Q: The target is a flavin reductase from Atopobiaceae, possibly one domain of it: MKKIVFIIGSGRKNSFNKTLSQVAAKALEGKAEIEVVDVLDVPLLNQDEEFPAPEGVQKVRDAVMAADGVWLFTPEYNYSIPGTVKNILDWLSRPLTSDYEKKSETAIAGKVVTASGVGGRNKTAGSLAVVKQQFLALHTKPVEPFNGFSLPVTAWTEGTWEPEPEVHEAIAQQAEDFLAAL

The starting design is a 73-residue minibinder: VREFFASEADYDAFVALVERGREALERGDSLAAVDAFFEALDLGELQRVRENIQDEQINNPDPKDILEAIERL

Folding the sequences together gives this model.
Amino acid sequence: MKKIVFIIGSGRKNSFNKTLSQVAAKALEGKAEIEVVDVLDVPLLNQDEEFPAPEGVQKVRDAVMAADGVWLFTPEYNYSIPGTVKNILDWLSRPLTSDYEKKSETAIAGKVVTASGVGGRNKTAGSLAVVKQQFLALHTKPVEPFNGFSLPVTAWTEGTWEPEPEVHEAIAQQAEDFLAAL
Amino acid sequence: VREFFASEADYDAFVALVERGREALERGDSLAAVDAFFEALDLGELQRVRENIQDEQINNPDPKDILEAIERL
Repeated sequence: MKKIVFIIGSGRKNSFNKTLSQVAAKALEGKAEIEVVDVLDVPLLNQDEEFPAPEGVQKVRDAVMAADGVWLFTPEYNYSIPGTVKNILDWLSRPLTSDYEKKSETAIAGKVVTASGVGGRNKTAGSLAVVKQQFLALHTKPVEPFNGFSLPVTAWTEGTWEPEPEVHEAIAQQAEDFLAAL
Repeated sequence: VREFFASEADYDAFVALVERGREALERGDSLAAVDAFFEALDLGELQRVRENIQDEQINNPDPKDILEAIERL
């Protein structure tokens, strides 16, 4: 069975991007094993403290290296990705060891990756554009399209979101395309 | 919507702020629109609406999302 790592870009407890990841998890049920990494366990990258890797970083690296693919779910903060997402991608771009002969090896290079987002009216288009640039810079194999969605007004007035049938359909298609590329 | 306000003066100020936000939207001033709409929500017992938008959009909330929430009220 294929193994997929989920990265959820918002660390807040009841984020709608966590809800979006649960739609994807349902679409993958019985087809892949899912490991969700905790972006809040990853300290800020500091090259002075890169070796040995901090425990939270090593956990993410181990999960990504063992995975067939990575699926990022991200809100759009200030037209871009959250600091948590930038930080975890920065760490995943770093060499696994201080050994000069192996400095090009990273946990995420060559991995099949995809992304989705949910947010306001621009459907996270800005953050997903940044994610695409980041995935290419990290020498990954992106599976597009990256689906972005807008929340209904009840997210603002009531703090609730029941994902619409169209969200389920788009995420199910993305999951099928992602699995096929693994 | 009037029921979310402790006084008629607060409600009148809310209405004025919402109109200021609509005028800002009409001229394309998204920052002024957001400021006016959030100030309107702060006059009433509606801070949770503001928090829900800001939790998801941080400092780039679309003023049309805020206006839609206000109009739903």

How does it sit on the target?

A: All structures and binding effects here are computed, not measured. In binder helix 3, N52, I53 and E56 gather around target W156. E56 also forms a salt bridge with target R12, as does D55, and a hydrogen bond to target N17. The following loop lays I58 and N60 against target Y77, N78 and Y79. In helix 4, K64, D65 and E68 surround target R121, while R72 rests on target V153 and T157.

Q: With that as the template, would skipping the mutations I58→Y and D62→E mean missing a better binder?

A: No, predicted binding declines. In the template, I58 touches target Y77 and D62 touches target R121. Both replacements are larger, but the variant cannot be placed reliably, so the cause is unclear.

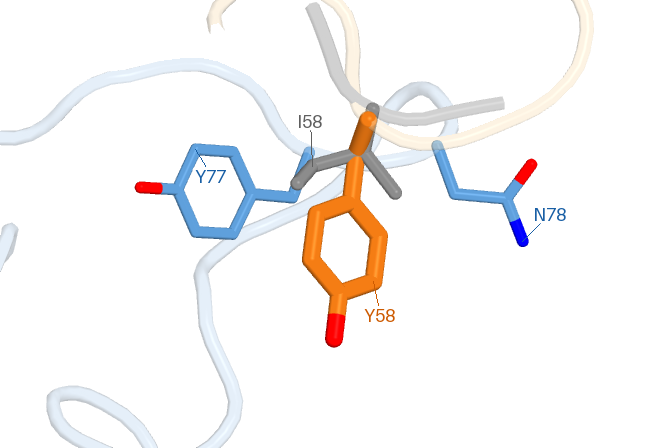
I58→Y beside target Y77 and N78, with the old side chain gray, the new one orange and target residues blue. The close-ups each come from a single predicted structure, whose polar contacts are dashed; a bond that most other predictions lack is treated as absent in the text.

Q: Classify binding with N60→I, D62→E and E68→A as increased, decreased or unchanged.

A: Decreased, by prediction. Alanine cannot keep E68's salt bridge to target R121, and isoleucine removes a polar group beside target N78 and Y79. Either could matter, though the new contacts are uncertain.

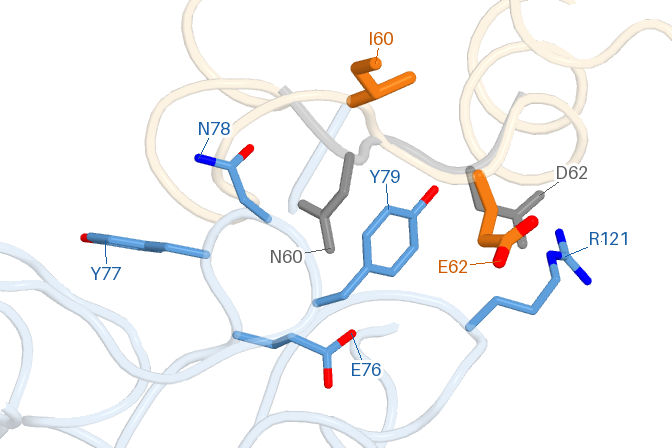
N60→I and D62→E, laid onto the template's pose, near target E76 to Y79 and R121.

Q: Evaluate the effect of D55→Y, I58→F and N60→Q on affinity.

A: Computed affinity decreases. Tyrosine lacks the charge that pairs D55 with target R12, and the other mutations enlarge residues facing target Y77 to Y79. No dependable pose emerges to distinguish these explanations.

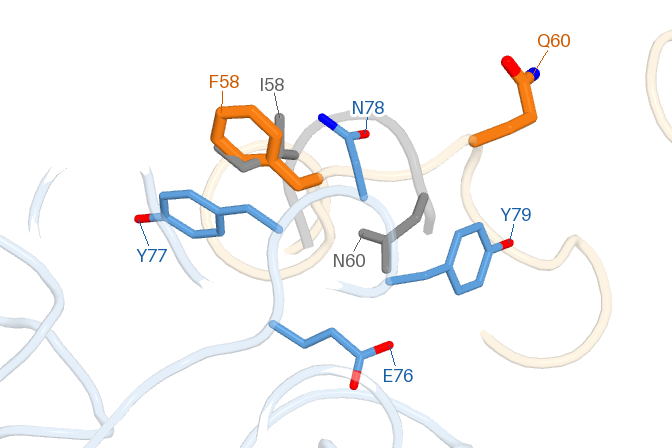
I58→F and N60→Q with target E76, Y77, N78 and Y79.

Q: If the template acquires V49→M, D62→E and K64→R, which way does binding move?

A: Downward, the prediction says. V49 originally meets target T157, while D62 and K64 meet target R121. The mutations preserve charge and add length, but where those longer side chains settle is unresolved.

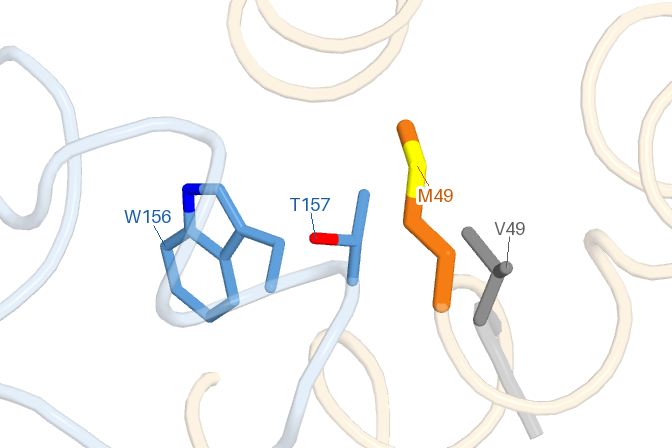
V49→M with target W156 and T157.

Q: Is a variant with S30→D, I53→F and R72→H expected to keep, gain or lose binding?

A: It is expected to gain a great deal, and becomes the template. F53 lies against target W156 as isoleucine does, plausibly offering the indole a broader, aromatic surface. H72 retains the contacts with target V153 and T157, and position 30 has no lasting target contact either way. E56 leaves target L151. No single mutation can take the credit.

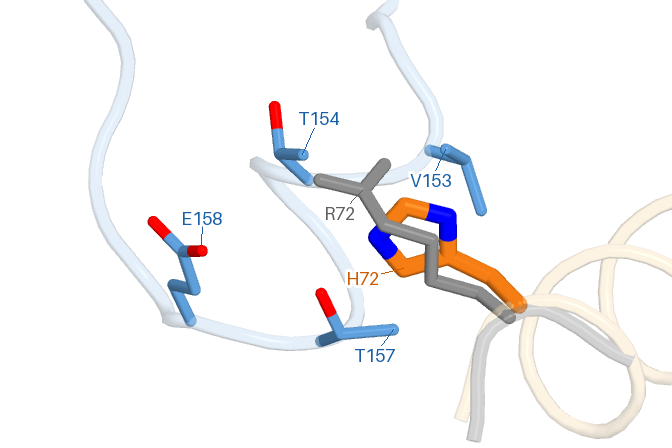
R72→H with target V153, T154, T157 and E158.

Q: Suppose I drop F53→G, E56→D and K64→F from the panel. Do I miss a better binder?

A: No, modelled binding falls sharply. Glycine all but abandons target W156. The shorter D56 trades the salt bridge to target R12 for hydrogen bonds around target S10, S15, N17 and Y77. F64 keeps only the backbone bond to target R121. The added polar contacts apparently cannot replace what is lost.

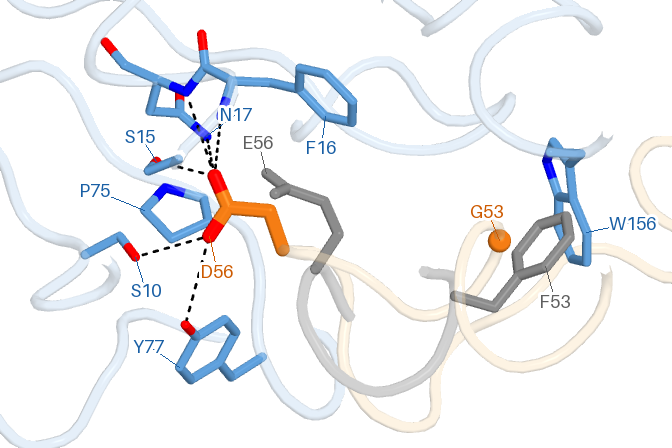
E56→D and F53→G with target S10, S15, F16, N17, Y77 and W156.

Q: Is binding increased, decreased or unchanged by N60→Q and K64→Q?

A: Predicted binding is decreased. In this template, N60 hydrogen-bonds to target E76 and the backbone of target N78, whereas the longer glutamine only grazes target Y79. Q64 still touches target R121 but loses the backbone bond, so either site could contribute.

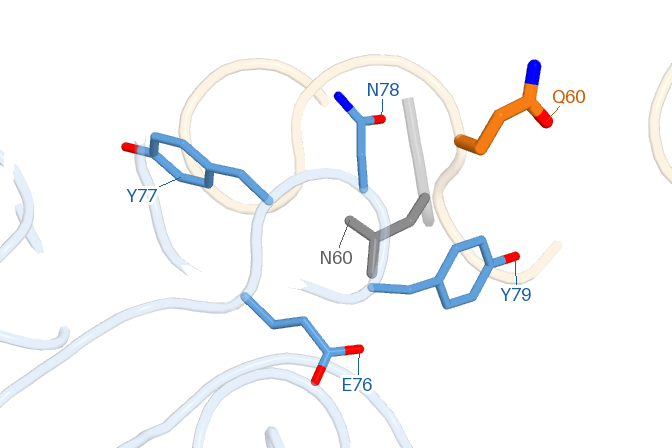
N60→Q with target E76, Y77, N78 and Y79.

Q: How do N52→M, I58→H and H72→S affect affinity?

A: Modelled affinity decreases. Methionine reaches target F16 but cannot donate N52's hydrogen bond to the backbone of target W156. H58 keeps target Y77 while losing N78, and the small S72 keeps target V153 while losing T157. E56's bond to target N17 also disappears.

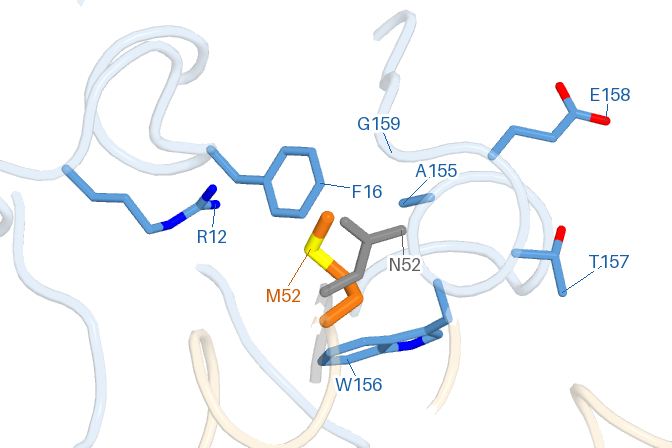
N52→M with target R12, F16 and A155 to G159.

Q: Where would binding move if the template took on E3→K, D42→S and N60→M?

A: Far downward, as computed. Neither E3 nor D42 contacts the target consistently, while methionine cannot reproduce N60's side-chain hydrogen bonds. That suggests a cause, but there is no trustworthy pose, and the charge changes could also matter.

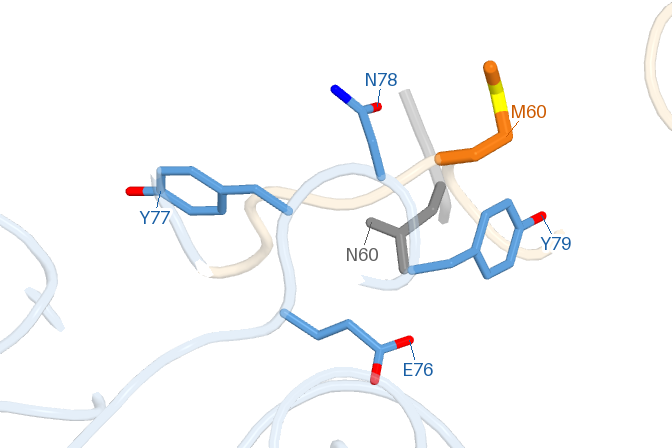
N60→M, laid onto the template's pose, near target E76 to Y79.

Q: Should I expect Q57→M, I58→G and K64→Q to keep, gain or lose binding?

A: A gain is predicted, and this variant becomes the template. M57 keeps Q57's contact with target W156, adds target G120 and makes a backbone-to-backbone hydrogen bond with target N78. G58 gives up most of the packing on target Y77 and N78, but its flexibility may help the main chain fit, since N60's backbone now bonds to target Y79. Q64 holds target R121 as lysine does.

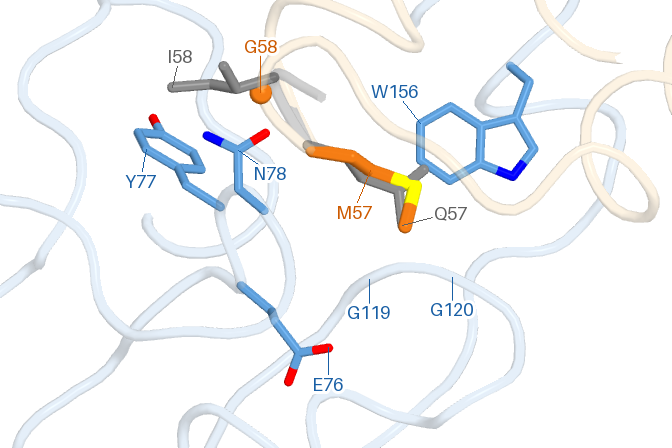
Q57→M and I58→G with target Y77, N78, G120 and W156.

Q: Would leaving out E56→D with N60→S cost me a better binder?

A: No, computed binding drops steeply. D56 keeps the salt bridge to target R12 but, being one carbon shorter, appears unable to reach target N17 as well. S60 still bonds to target N78, yet the backbone bonds from position 60 to target Y79 and from M57 to target N78 vanish.

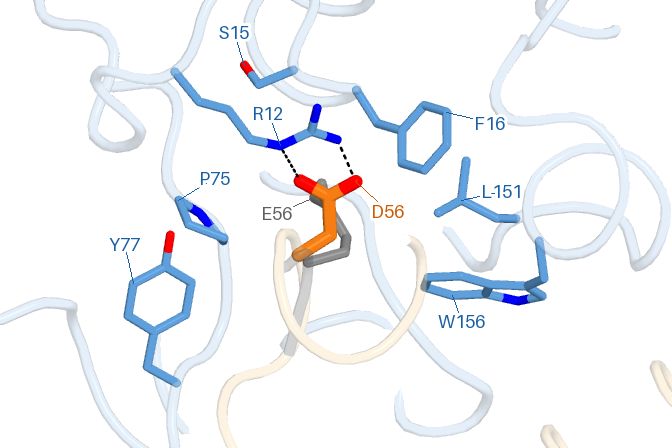
E56→D with target R12, F16, Y77 and W156.

Q: How would you classify the effect of V49→E and N52→L on binding?

A: Greatly decreased, in the model. Valine rests on target T157, whereas the charged glutamate hardly reaches it. L52, like methionine earlier, gains target F16 but sacrifices the bond to target W156's backbone, and E56 again loses target N17. Position 52 seems to need its amide.

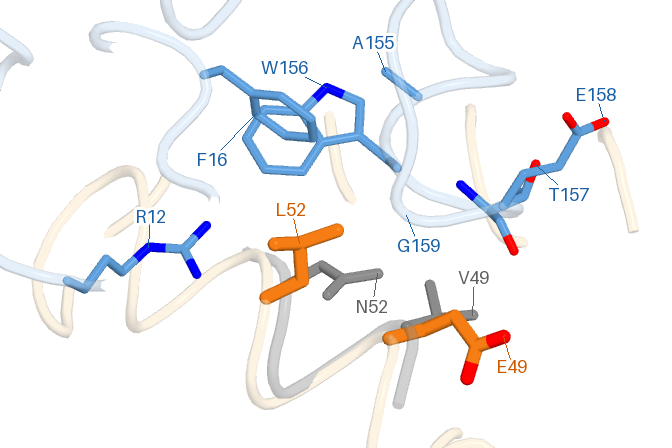
N52→L and V49→E with target F16, W156 and T157.

Q: Evaluate D55→W, E56→A and N60→S for affinity.

A: Predicted affinity decreases severely. W55 still lies against target R12, but A56 loses both the salt bridge there and the bond to target N17, keeping only nonpolar contacts. S60 touches target Y79 without the backbone bond, and M57's bond to target N78 goes too.

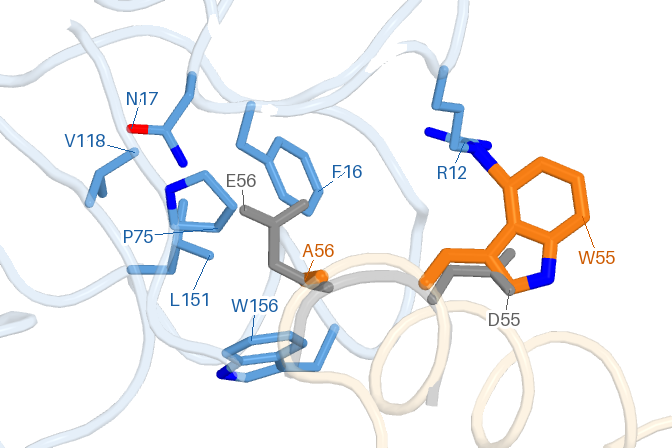
E56→A and D55→W with target R12, F16, N17 and W156.

Q: Imagine the template with Q64→D and D65→Q. Which direction does binding take?

A: Steeply downward, by prediction. Neutral Q65 retains a bond to target R121's backbone but loses the salt bridge. D64 scarcely meets that arginine and forfeits Q64's backbone bond. An acid one position earlier appears to be no substitute.

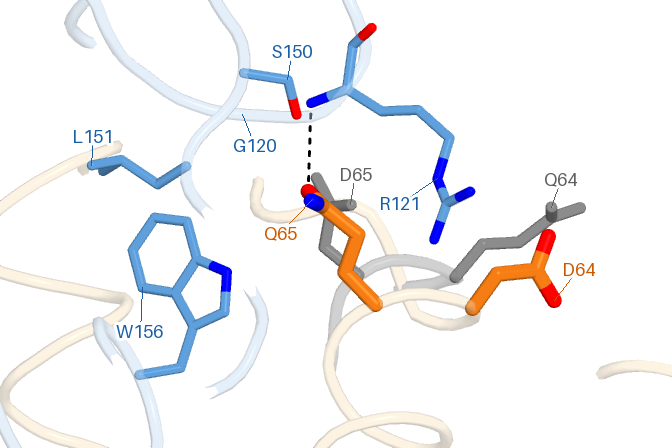
D65→Q and Q64→D with target G120, R121, L151 and W156.

Q: Is binding kept, gained or lost with F53→Y, E56→S and N60→F?

A: A loss is expected. Y53 preserves the aromatic contact with target W156. S56 hydrogen-bonds to that tryptophan but gives up target R12 and N17. F60's backbone bonds to target N78 instead of Y79, and M57 loses its own backbone bond.

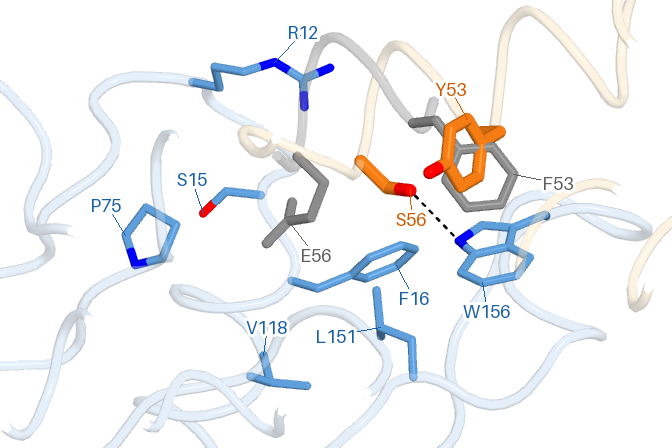
E56→S and F53→Y with target R12, F16, L151 and W156.

Q: If I pass over E56→S, Q64→D and D65→E, am I overlooking a better binder?

A: No, modelled binding is far weaker. Of E56's partners, serine retains only target W156. D64 again slips away from target R121, and E65 makes no salt bridge there despite its charge, suggesting that length matters too.

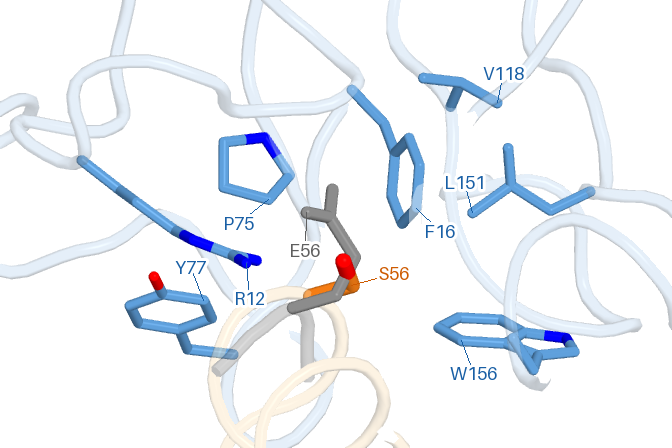
E56→S with target R12, F16, Y77 and W156.

Q: Classify D55→N with N59→A: increased, decreased or unchanged binding?

A: Increased, as predicted, and both mutations are carried forward. N55 touches target R12 like the template's D55, which has no salt bridge left to lose. Where N59 only brushes target N78, A59 bonds to it through the backbone, although N60's bond there is lost. D62's backbone also gains target Y79, so the loop may sit better.

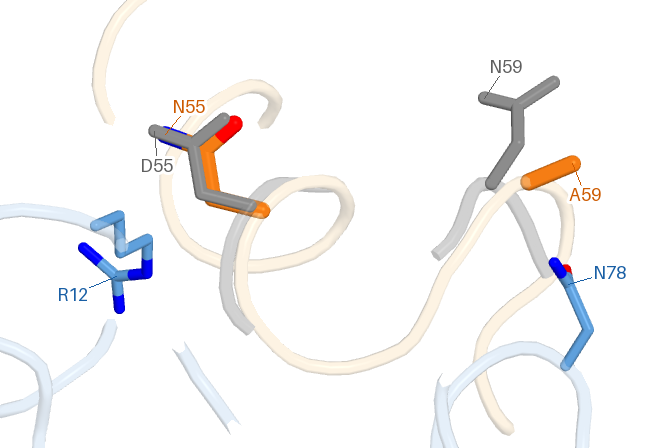
D55→N and N59→A with target R12 and N78.

Q: Which design is best overall?

A: That last variant, predicted to bind far better than the start, with a confidently modelled interface. It carries S30→D, I53→F, D55→N, Q57→M, I58→G, N59→A, K64→Q and R72→H: VREFFASEADYDAFVALVERGREALERGDDLAAVDAFFEALDLGELQRVRENFQNEMGANPDPQDILEAIEHL

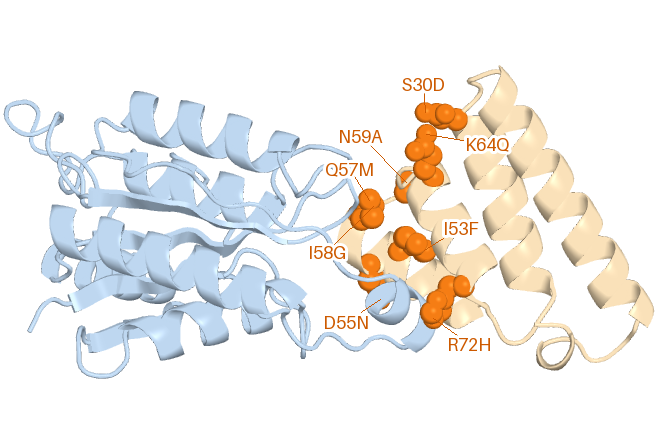
The final complex, with the target pale blue, the binder pale orange and side chains that differ from the start as orange spheres.

Q: What does this target want from a binder?

A: The mutations come in groups, so individual preferences are inferences. Around target W156, the predictions favor an aromatic residue at binder position 53, methionine at 57 and asparagine at 52 to bond with the target backbone. They favor glutamate at 56, long enough to engage both target R12 and N17, and acids at 65 and 68 facing target R121, specifically aspartate at 65. Histidine suits 72, beside target V153 and T157. Along target N78 and Y79, they favor backbone hydrogen bonds, with small residues at 58 and 59 and asparagine retained at 60. They disfavor shortening E56, hydrophobic replacements at 52, aspartate at 64, and added bulk at 58 or 60.